A lone tryptophan marks one end of this binding site on ADP-ribose pyrophosphatase from Bacteroidota. Its broad ring adjoins a largely hydrophobic helical surface, with charged side chains around the rim. We follow variants of a 64-residue minibinder against this target.

Target sequence: MMSSYLQNLRTLIGTRKVIHPGARIIMENDEGDILMIRRTDNGAWGLPAGSLEENEDIEGCIRREVREETGLELLHLEVIGISSRPERESVRYPNGDQVQYFTVEFYSNSWEGKFYSDSDEVSDIRFFPVDDMDRLPPQEWATFESLIYYRATGRIRLR

Starting binder: NMGLSFSQRLSIVRKALRMLLKLKFPDVSAERIDEYLDYADKHEVDFFDGQTVDFEGIRKWLDQ

Backbone model:
Amino acid sequence: MMSSYLQNLRTLIGTRKVIHPGARIIMENDEGDILMIRRTDNGAWGLPAGSLEENEDIEGCIRREVREETGLELLHLEVIGISSRPERESVRYPNGDQVQYFTVEFYSNSWEGKFYSDSDEVSDIRFFPVDDMDRLPPQEWATFESLIYYRATGRIRLR
Amino acid sequence: NMGLSFSQRLSIVRKALRMLLKLKFPDVSAERIDEYLDYADKHEVDFFDGQTVDFEGIRKWLDQ
């Protein structure tokens, strides 16, 4: 979903490349399974993620996106990395709009609530065992590299 | 982190690393990937190149 901020900006700048903040999260349950959402627009599975809106900080952004996409409320949240490589974080939309994201990568293993499956932008929500993630889009691999680095070293990954 | 051995650090990340290697190298068997991970554990092979998994170095090992 394109943010209302970006939609308004497009009326001024057209399709020119915008550099924009976003957030993405790995949510891991007690079994070690990873929460994925399926997008209505293309049927693809991915990590919960979204664009920063006006008047919110990046932590508020990821909490809002998780709530909107899954119905869940995060109880604990850690930063594990920042992903900013243009080749990994660039999107060209079908209408020609271009965004290069600066993405803060988060991790959580604690939340409450129940899945809210009626989101127009999300068609399904499911926990996947790590062994079943063979169809994960390449851009999501970077966030798992960040988790690996963070767990091995205690430091956030900056790329 | 400073209190953990190489084997302990690898153990913490092994499942996620194994799956990432399967994704990156779909032409390589799961058995061969496990051989690499066992080798890395035994010989304390650093699987990072800076802050990124050393896919190039791992690929070279897998191709031996």
């Amino acid at each position: 979903m394109m943010s209302s901020y970006l939609q308004n900006l497009r009326t001024l700048i057209g399709t020119r490349k915008v550099i924009h903040p976003g957030a993405r999260i790995i949510m891991e349950n007690d079994e070690g399974d990873i929460l994925m959402i399926r997008r209505t627009d293309n049927g693809a599975w991915g990590l919960p993620a979204g664009s920063l809106e006006e008047n919110e900080d990046i932590e508020g952004c990821i909490r809002r996106e998780v709530r909107e996409e899954t119905g869940l409320e995060l109880l604990h949240l850690e930063v594990i990395g920042i992903s900013s490589r243009p080749e990994r974080e660039s999107v060209r939309y079908p209408n020609g709009d271009q965004v290069q994201y600066f993405t803060v990568e988060f991790y959580s293993n604690s939340w409450e609530g129940k899945f809210y499956s009626d989101s127009d932008e999300v068609s399904d929500i499911r926990f996947f065992p790590v062994d079943d993630m063979d169809r994960l889009p390449p851009q999501e691999w970077a966030t798992f590299e960040s988790l690996i680095y963070y767990r091995a070293t205690g430091r956030i990954r900056l790329r | 982190n400073m209190g953990l051995s190489f084997s302990q650090r690898l153990s913490i990340v092994r499942k996620a690393l194994r799956m990432l290697l399967k994704l990156k190298f779909p032409d390589v068997s799961a058995e061969r990937i496990d051989e690499y991970l066992d080798y890395a554990d035994k010989h304390e092979v650093d699987f990072f190149d800076g802050q990124t998994v050393d896919f190039e170095g791992i690929r070279k090992w897998l191709d031996q």

The tryptophan is target Trp141. Binder helix 1 lies across it and target Ile148, a binder loop spanning Phe48 to Val53 reaches the strand carrying target Arg157 and Arg159, and binder helix 3 meets target Glu145. Every structure and outcome here is a model's prediction, untested by experiment. Each design mutates the best binder so far, the incumbent, and is compared with it.

## Design 1: N1Q and R18V

The predicted verdict on N1Q with R18V is essentially unchanged binding. Asn1, at the binder's tip, only grazes target Ala152, Thr153 and Gly154, while Arg18 in helix 1 brushes target Asp131. Neither replacement holds a steady contact, so there was probably little to lose. The starting binder remains the incumbent.

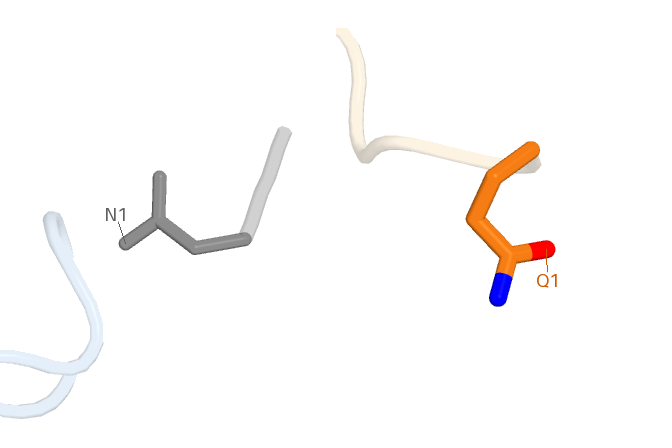
N1Q, with the old binder laid onto the new pose, the old side chain gray and the new orange; target residues, blue elsewhere, are too distant to draw. Here and below, any dashes link polar atoms that lie close in one sampled model; some don't hold up in repeat predictions, and the text doesn't count them.

## Design 2: N1Y

N1Y on the binder leaves predicted binding about level with the incumbent. The ring rests on target Thr153, firming up a glancing contact, and binder Lys15 gains a hydrogen bond to the backbone of target Glu31. A chain end may be too mobile to profit from such packing. Asn1 stays.

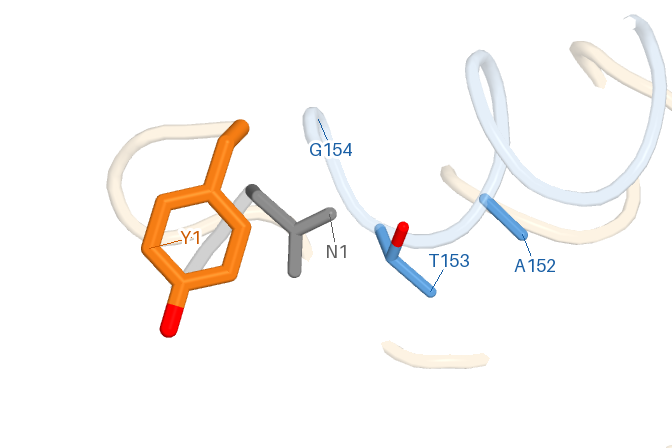
N1Y beside target Ala152, Thr153 and Gly154.

## Design 3: L17M

The L17M variant, set against the incumbent, is a weaker predicted binder. Leu17 in helix 1 sits against target Ile148; with methionine, the binder cannot be placed reliably. Both side chains are hydrophobic, so leucine's branched, less flexible shape may be what matters. Leu17 stays.

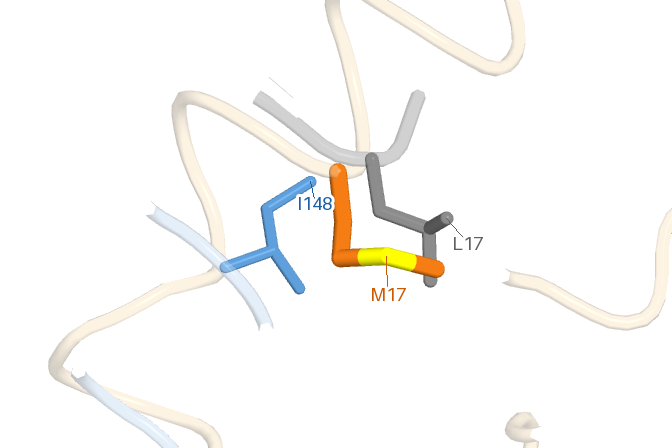
L17M beside target Ile148.

## Design 4: L20A and Q51H

Swapped into the incumbent, L20A and Q51H severely impair modelled binding. Binder Leu20 covers target Trp141, Glu145 and Ile148. Gln51, in the binder's loop, lies against target Tyr149 and hydrogen-bonds to target Arg157 and the Leu158 backbone. No dependable pose emerges for the variant. Alanine removes hydrophobic bulk and histidine changes hydrogen-bond geometry, but we cannot divide the blame. Neither is kept.

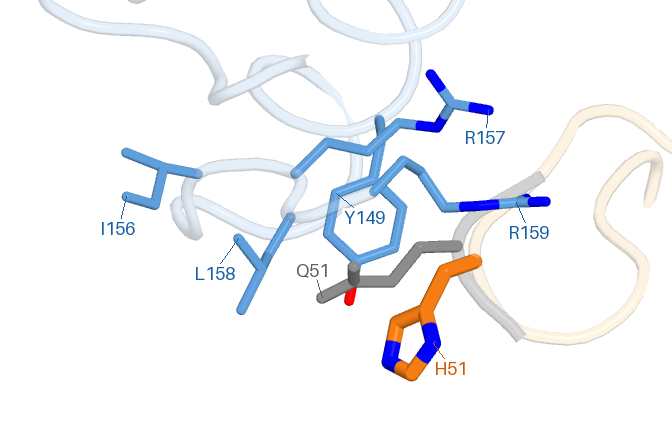
Q51H among target Tyr149, Ile156, Arg157, Leu158 and Arg159.

## Design 5: N1H and G50M

The binder with N1H and G50M is expected to bind less avidly than the incumbent. Both original residues are marginal contacts, with loop residue Gly50 just brushing target Tyr149, and the variant's placement is uncertain. Since position 1 has tolerated other changes, suspicion falls on losing glycine's backbone freedom, though this pair cannot establish that. Both are dropped.

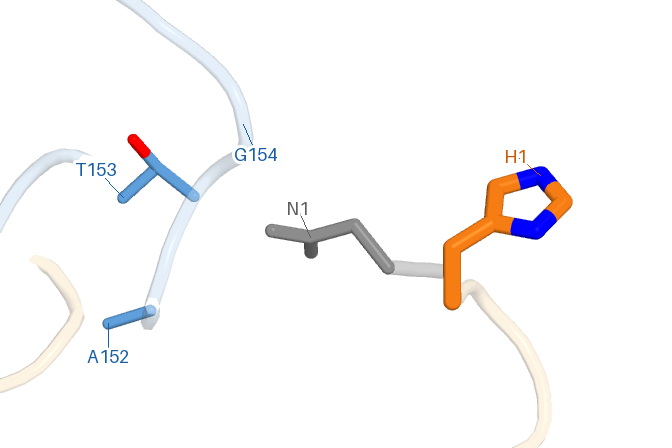
N1H near target Ala152, Thr153 and Gly154.

## Design 6: R9Y

For R9Y, the computed verdict is reduced binding. Arg9 in helix 1 makes only a faint contact with target Ala152, and the tyrosine variant has no trustworthy pose. The contacts do not explain the loss. Arg9 is retained.

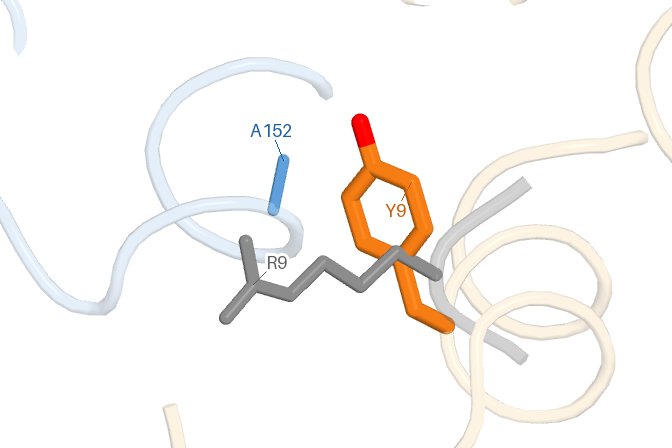
R9Y near target Ala152.

## Design 7: F55Y

With F55Y on the binder, predicted binding rises above the incumbent's. Phe55 in helix 3 rests on target Glu145 but has no donor to offer its carboxylate. Tyrosine keeps the ring and adds a hydroxyl that hydrogen-bonds to this glutamate, a plausible source of the gain. Binder Arg9 also settles against target Ala152. This design becomes the incumbent.

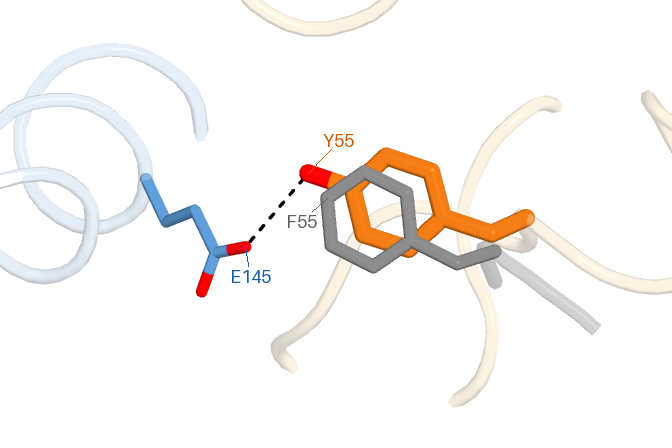
F55Y beside target Glu145.

## Design 8: N1G

Set against the incumbent, the N1G variant is predicted to be a roughly equivalent binder. The tip trades a passing touch on target Thr153 for one on Ala152, and binder Met19 picks up target Leu136. Even deleting the first side chain seems to matter little. The incumbent stands.

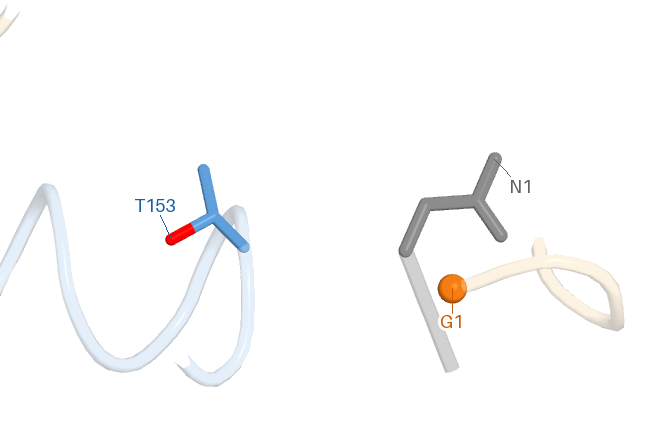
N1G near target Thr153.

## Design 9: M19Y

Introducing M19Y does not appreciably alter modelled binding. Met19 in helix 1 contacts target Val130, Met133 and Phe144. Tyrosine gives up Phe144, reaches target Asp134 and Trp141, and hydrogen-bonds to that tryptophan and the Met133 backbone. Other binder residues gain contacts, but Leu20 leaves target Ile148. Lost packing and the cost of stripping water from a hydroxyl may offset the new bonds. Met19 stays.

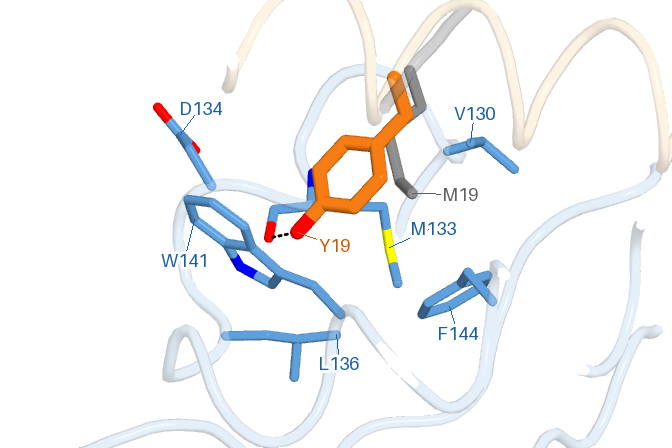
M19Y among target Val130, Met133, Asp134, Leu136, Trp141 and Phe144.

## Design 10: Y55R

With Y55R, the binder is expected to hold the target less tightly than the incumbent does. Arginine might seem a natural partner for target Glu145, yet it finds no lasting contact, and the tyrosine's hydrogen bond disappears. Binder Lys24 forms a salt bridge with that glutamate instead, apparently without compensating. A rigid ring probably suits this position better than a flexible charge. Tyr55 stays.

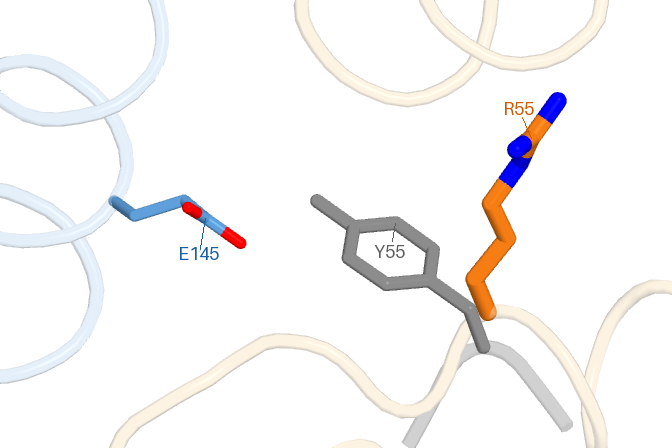
Y55R with target Glu145.

## Design 11: V13Q and F48W

The verdict on V13Q with F48W is little change in predicted binding. In helix 1, Gln13 keeps valine's contact with target Arg151 but loses Ile148 and Ala152. In the loop, Trp48 keeps phenylalanine's contacts with target Ile148 and Tyr149 but also loses Ala152. Binder Ile12 shifts from target Arg151 to Glu28, Ile34 and Val130, perhaps making up the difference. Neither mutation is carried forward.

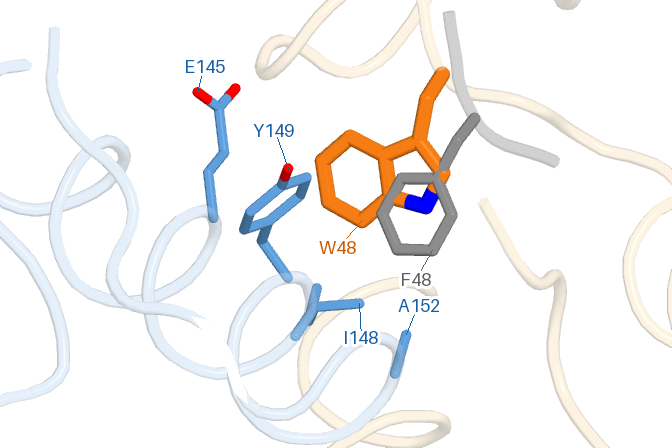
F48W among target Glu145, Ile148, Tyr149 and Ala152.

## Design 12: M19Y and G50L

M19Y and G50L together send predicted binding far below the incumbent's, leaving no reliable pose to inspect. M19Y alone was neutral on this same incumbent, which implicates G50L, by itself or in combination. Binder Gly50 hardly meets target Tyr149, so it more likely serves the loop's shape, consistent with the earlier G50M pair. Both mutations are discarded.

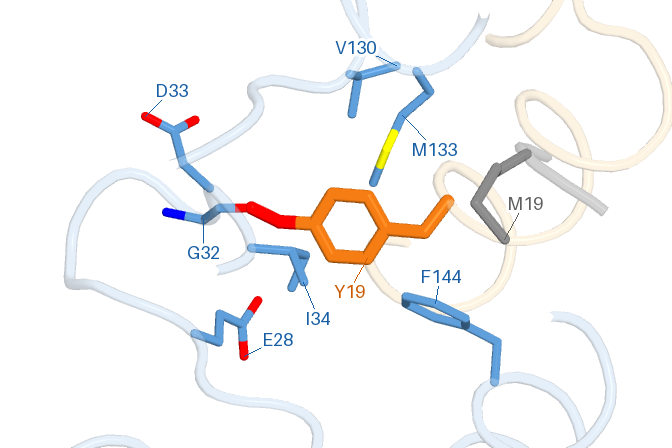
M19Y with target residues including Glu28, Ile34, Val130, Met133 and Phe144.

## Design 13: R9Q and I12L

The R9Q and I12L variant is a stronger predicted binder than the incumbent. Along helix 1, position 9 moves from target Ala152 to Arg151, while position 12 leaves Arg151 for target Glu28 and Leu147. Binder Lys15 and Phe47 gain packing, and Leu20 loses target Ile148. Leucine's different branching and greater helix preference may help, but neither mutation is tested alone. Both enter the incumbent.

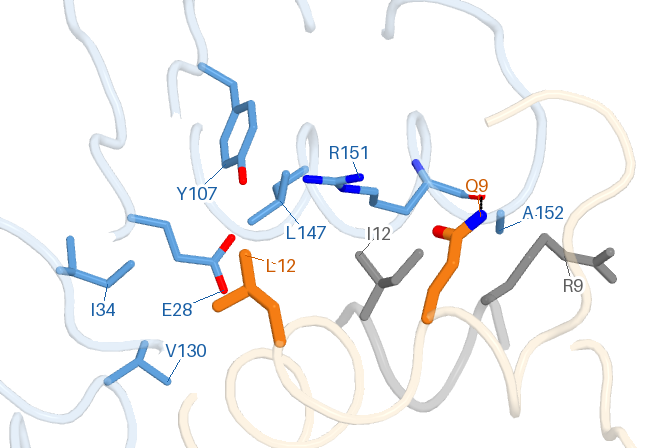
I12L and R9Q, with the old binder laid onto the new pose, near target residues including Glu28, Leu147, Arg151 and Ala152.

## Design 14: L20V

Placed in the incumbent, L20V impairs computed binding. Binder Leu20 presses against target Trp141, Phe144 and Glu145, whereas valine merely skims Phe144 and Ile148. Binder Gln9 also loses target Arg151. Valine is hydrophobic but apparently too short to fill this space. Leu20 stays.

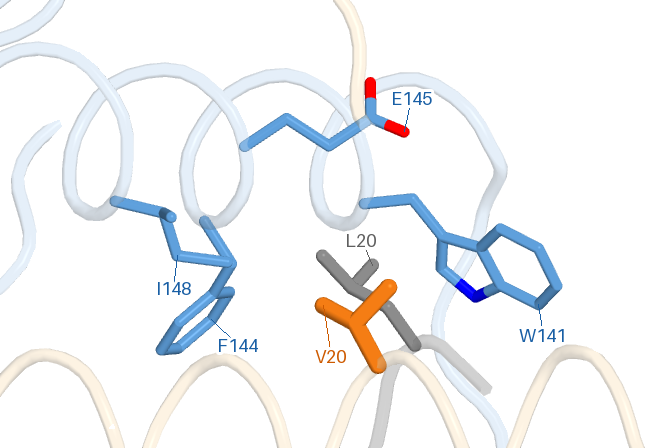
L20V facing target Trp141, Phe144, Glu145 and Ile148.

## Design 15: A16Y

The binder with A16Y is expected to bind far more avidly than the incumbent. Ala16 in helix 1 reaches only target Ile148. Tyrosine extends across target Phe144, Leu147 and Ile148 and hydrogen-bonds to target Glu28 and Arg151. It seems to fill unused hydrophobic space while delivering its hydroxyl to a polar rim.

Neighbouring binder Lys15 gains a salt bridge to target Glu28 and a hydrogen bond to the backbone of target Gly32, although binder Gln9 and Leu12 lose their packing. A16Y is carried forward.

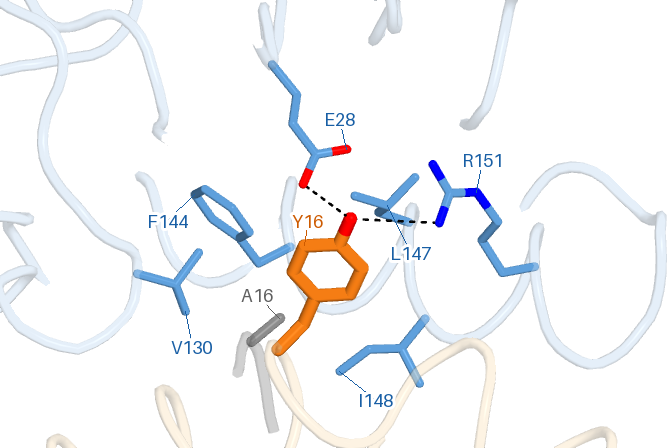
A16Y among target Glu28, Val130, Phe144, Leu147, Ile148 and Arg151.

## Design 16: K15F and T52W

The modelled verdict on K15F with T52W is greatly reduced binding. Binder Phe15 still touches target Val130 but cannot make lysine's bonds to target Glu28 and Gly32. In the loop, Trp52 lies against target Arg85, Arg157 and Arg159, forfeiting threonine's hydrogen bond to Arg157. Both mutations trade polar bonds for bulk, and either could be responsible. Neither is kept.

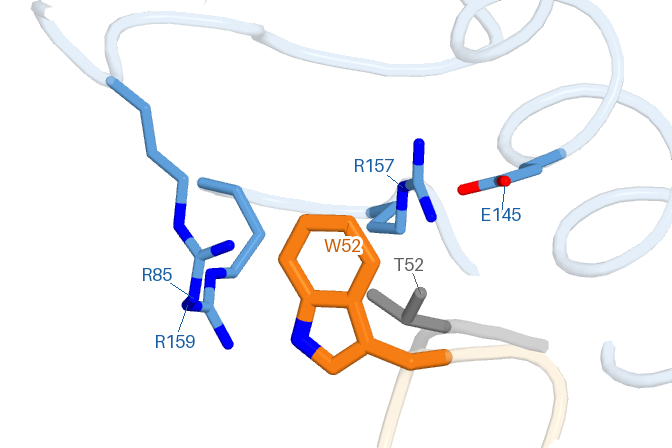
T52W among target Arg85, Glu145, Arg157 and Arg159.

## Design 17: L20F and Q51I

With L20F and Q51I, predicted binding falls sharply against the incumbent. Binder Phe20 retains leucine's partners and adds target Ile148. Binder Ile51 keeps its backbone hydrogen bond to target Arg157 but lacks the amide that bonded to the target's Leu158 backbone. Binder Tyr55 also loses packing on target Glu145. The missing bond or crowding by the new ring could explain the drop. Both are rejected.

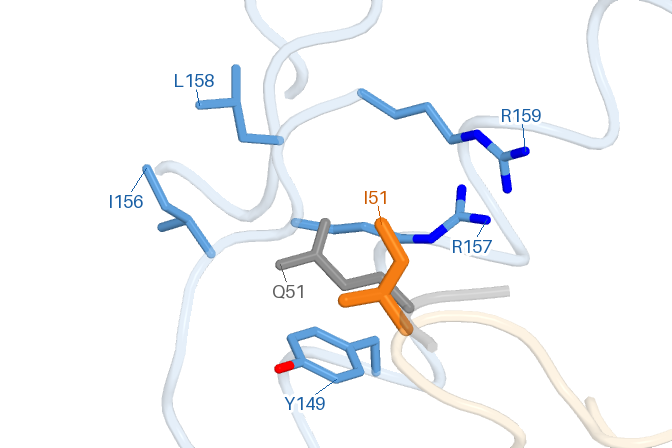
Q51I beside target Tyr149, Ile156, Arg157, Leu158 and Arg159.

## Design 18: Q9R and T52D

The Q9R and T52D variant, compared with the incumbent, is a stronger predicted binder. Restored binder Arg9 rests on target Ala152, which glutamine only grazed. Where binder Thr52 hydrogen-bonded to target Arg157, aspartate forms salt bridges with target Arg85, Arg157 and Arg159. Charge complementarity is an attractive explanation, though the two mutations are not separated. Both are kept.

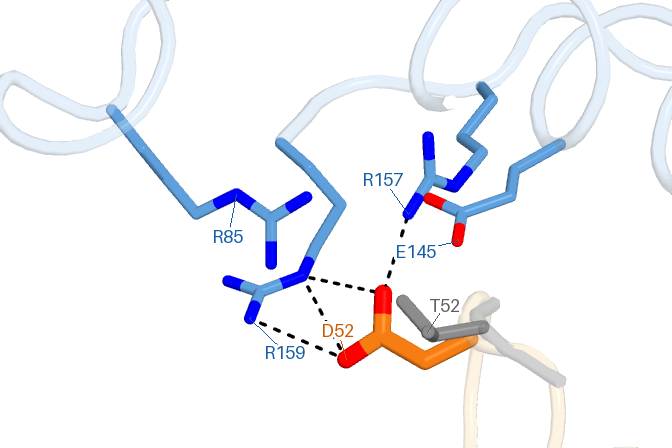
T52D among target Arg85, Glu145, Arg157 and Arg159.

## What the target asks of a binder

Design 18 is the best overall, with predicted binding far stronger than the start's. It carries I12L, A16Y, T52D and F55Y.

Final binder: NMGLSFSQRLSLVRKYLRMLLKLKFPDVSAERIDEYLDYADKHEVDFFDGQDVDYEGIRKWLDQ

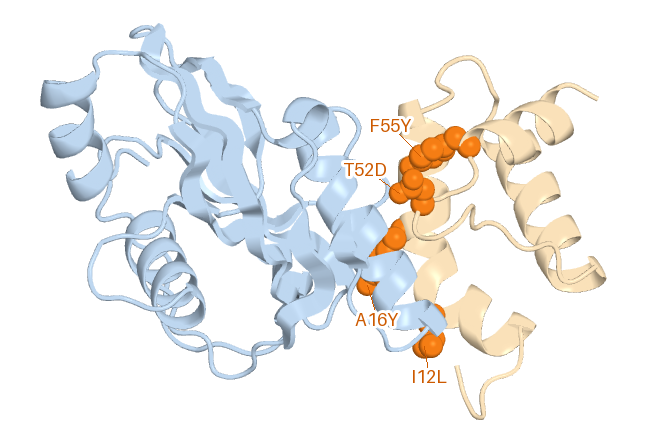
The final complex, with the target pale blue, the binder pale orange and side chains that differ from the start as orange spheres.

On binder helix 1, the predictions favor tyrosine at 16, spanning the target's hydrophobic surface to reach its Glu28, and leucines at 17 and 20 against target Ile148 and Trp141. Binder Val13, Met19, Leu23 and loop residue Phe48 extend this packing, with some latitude at 13, 19 and 48. Leu12 arrives in a favorable pair but ends without a steady contact, and position 1 matters little.

Around the rim, they favor matched polar groups on the binder: lysine at 15 for target Glu28, glutamine at 51 for the target's strand backbone, aspartate at 52 for its arginine cluster, and tyrosine at 55 for its Glu145. They disfavor shortening Leu20, methionine at 17, tyrosine at 9 and arginine at 55. Paired mutations also caution against enlarging Gly50 or exchanging the polar groups at 15, 51 and 52 for hydrophobic bulk.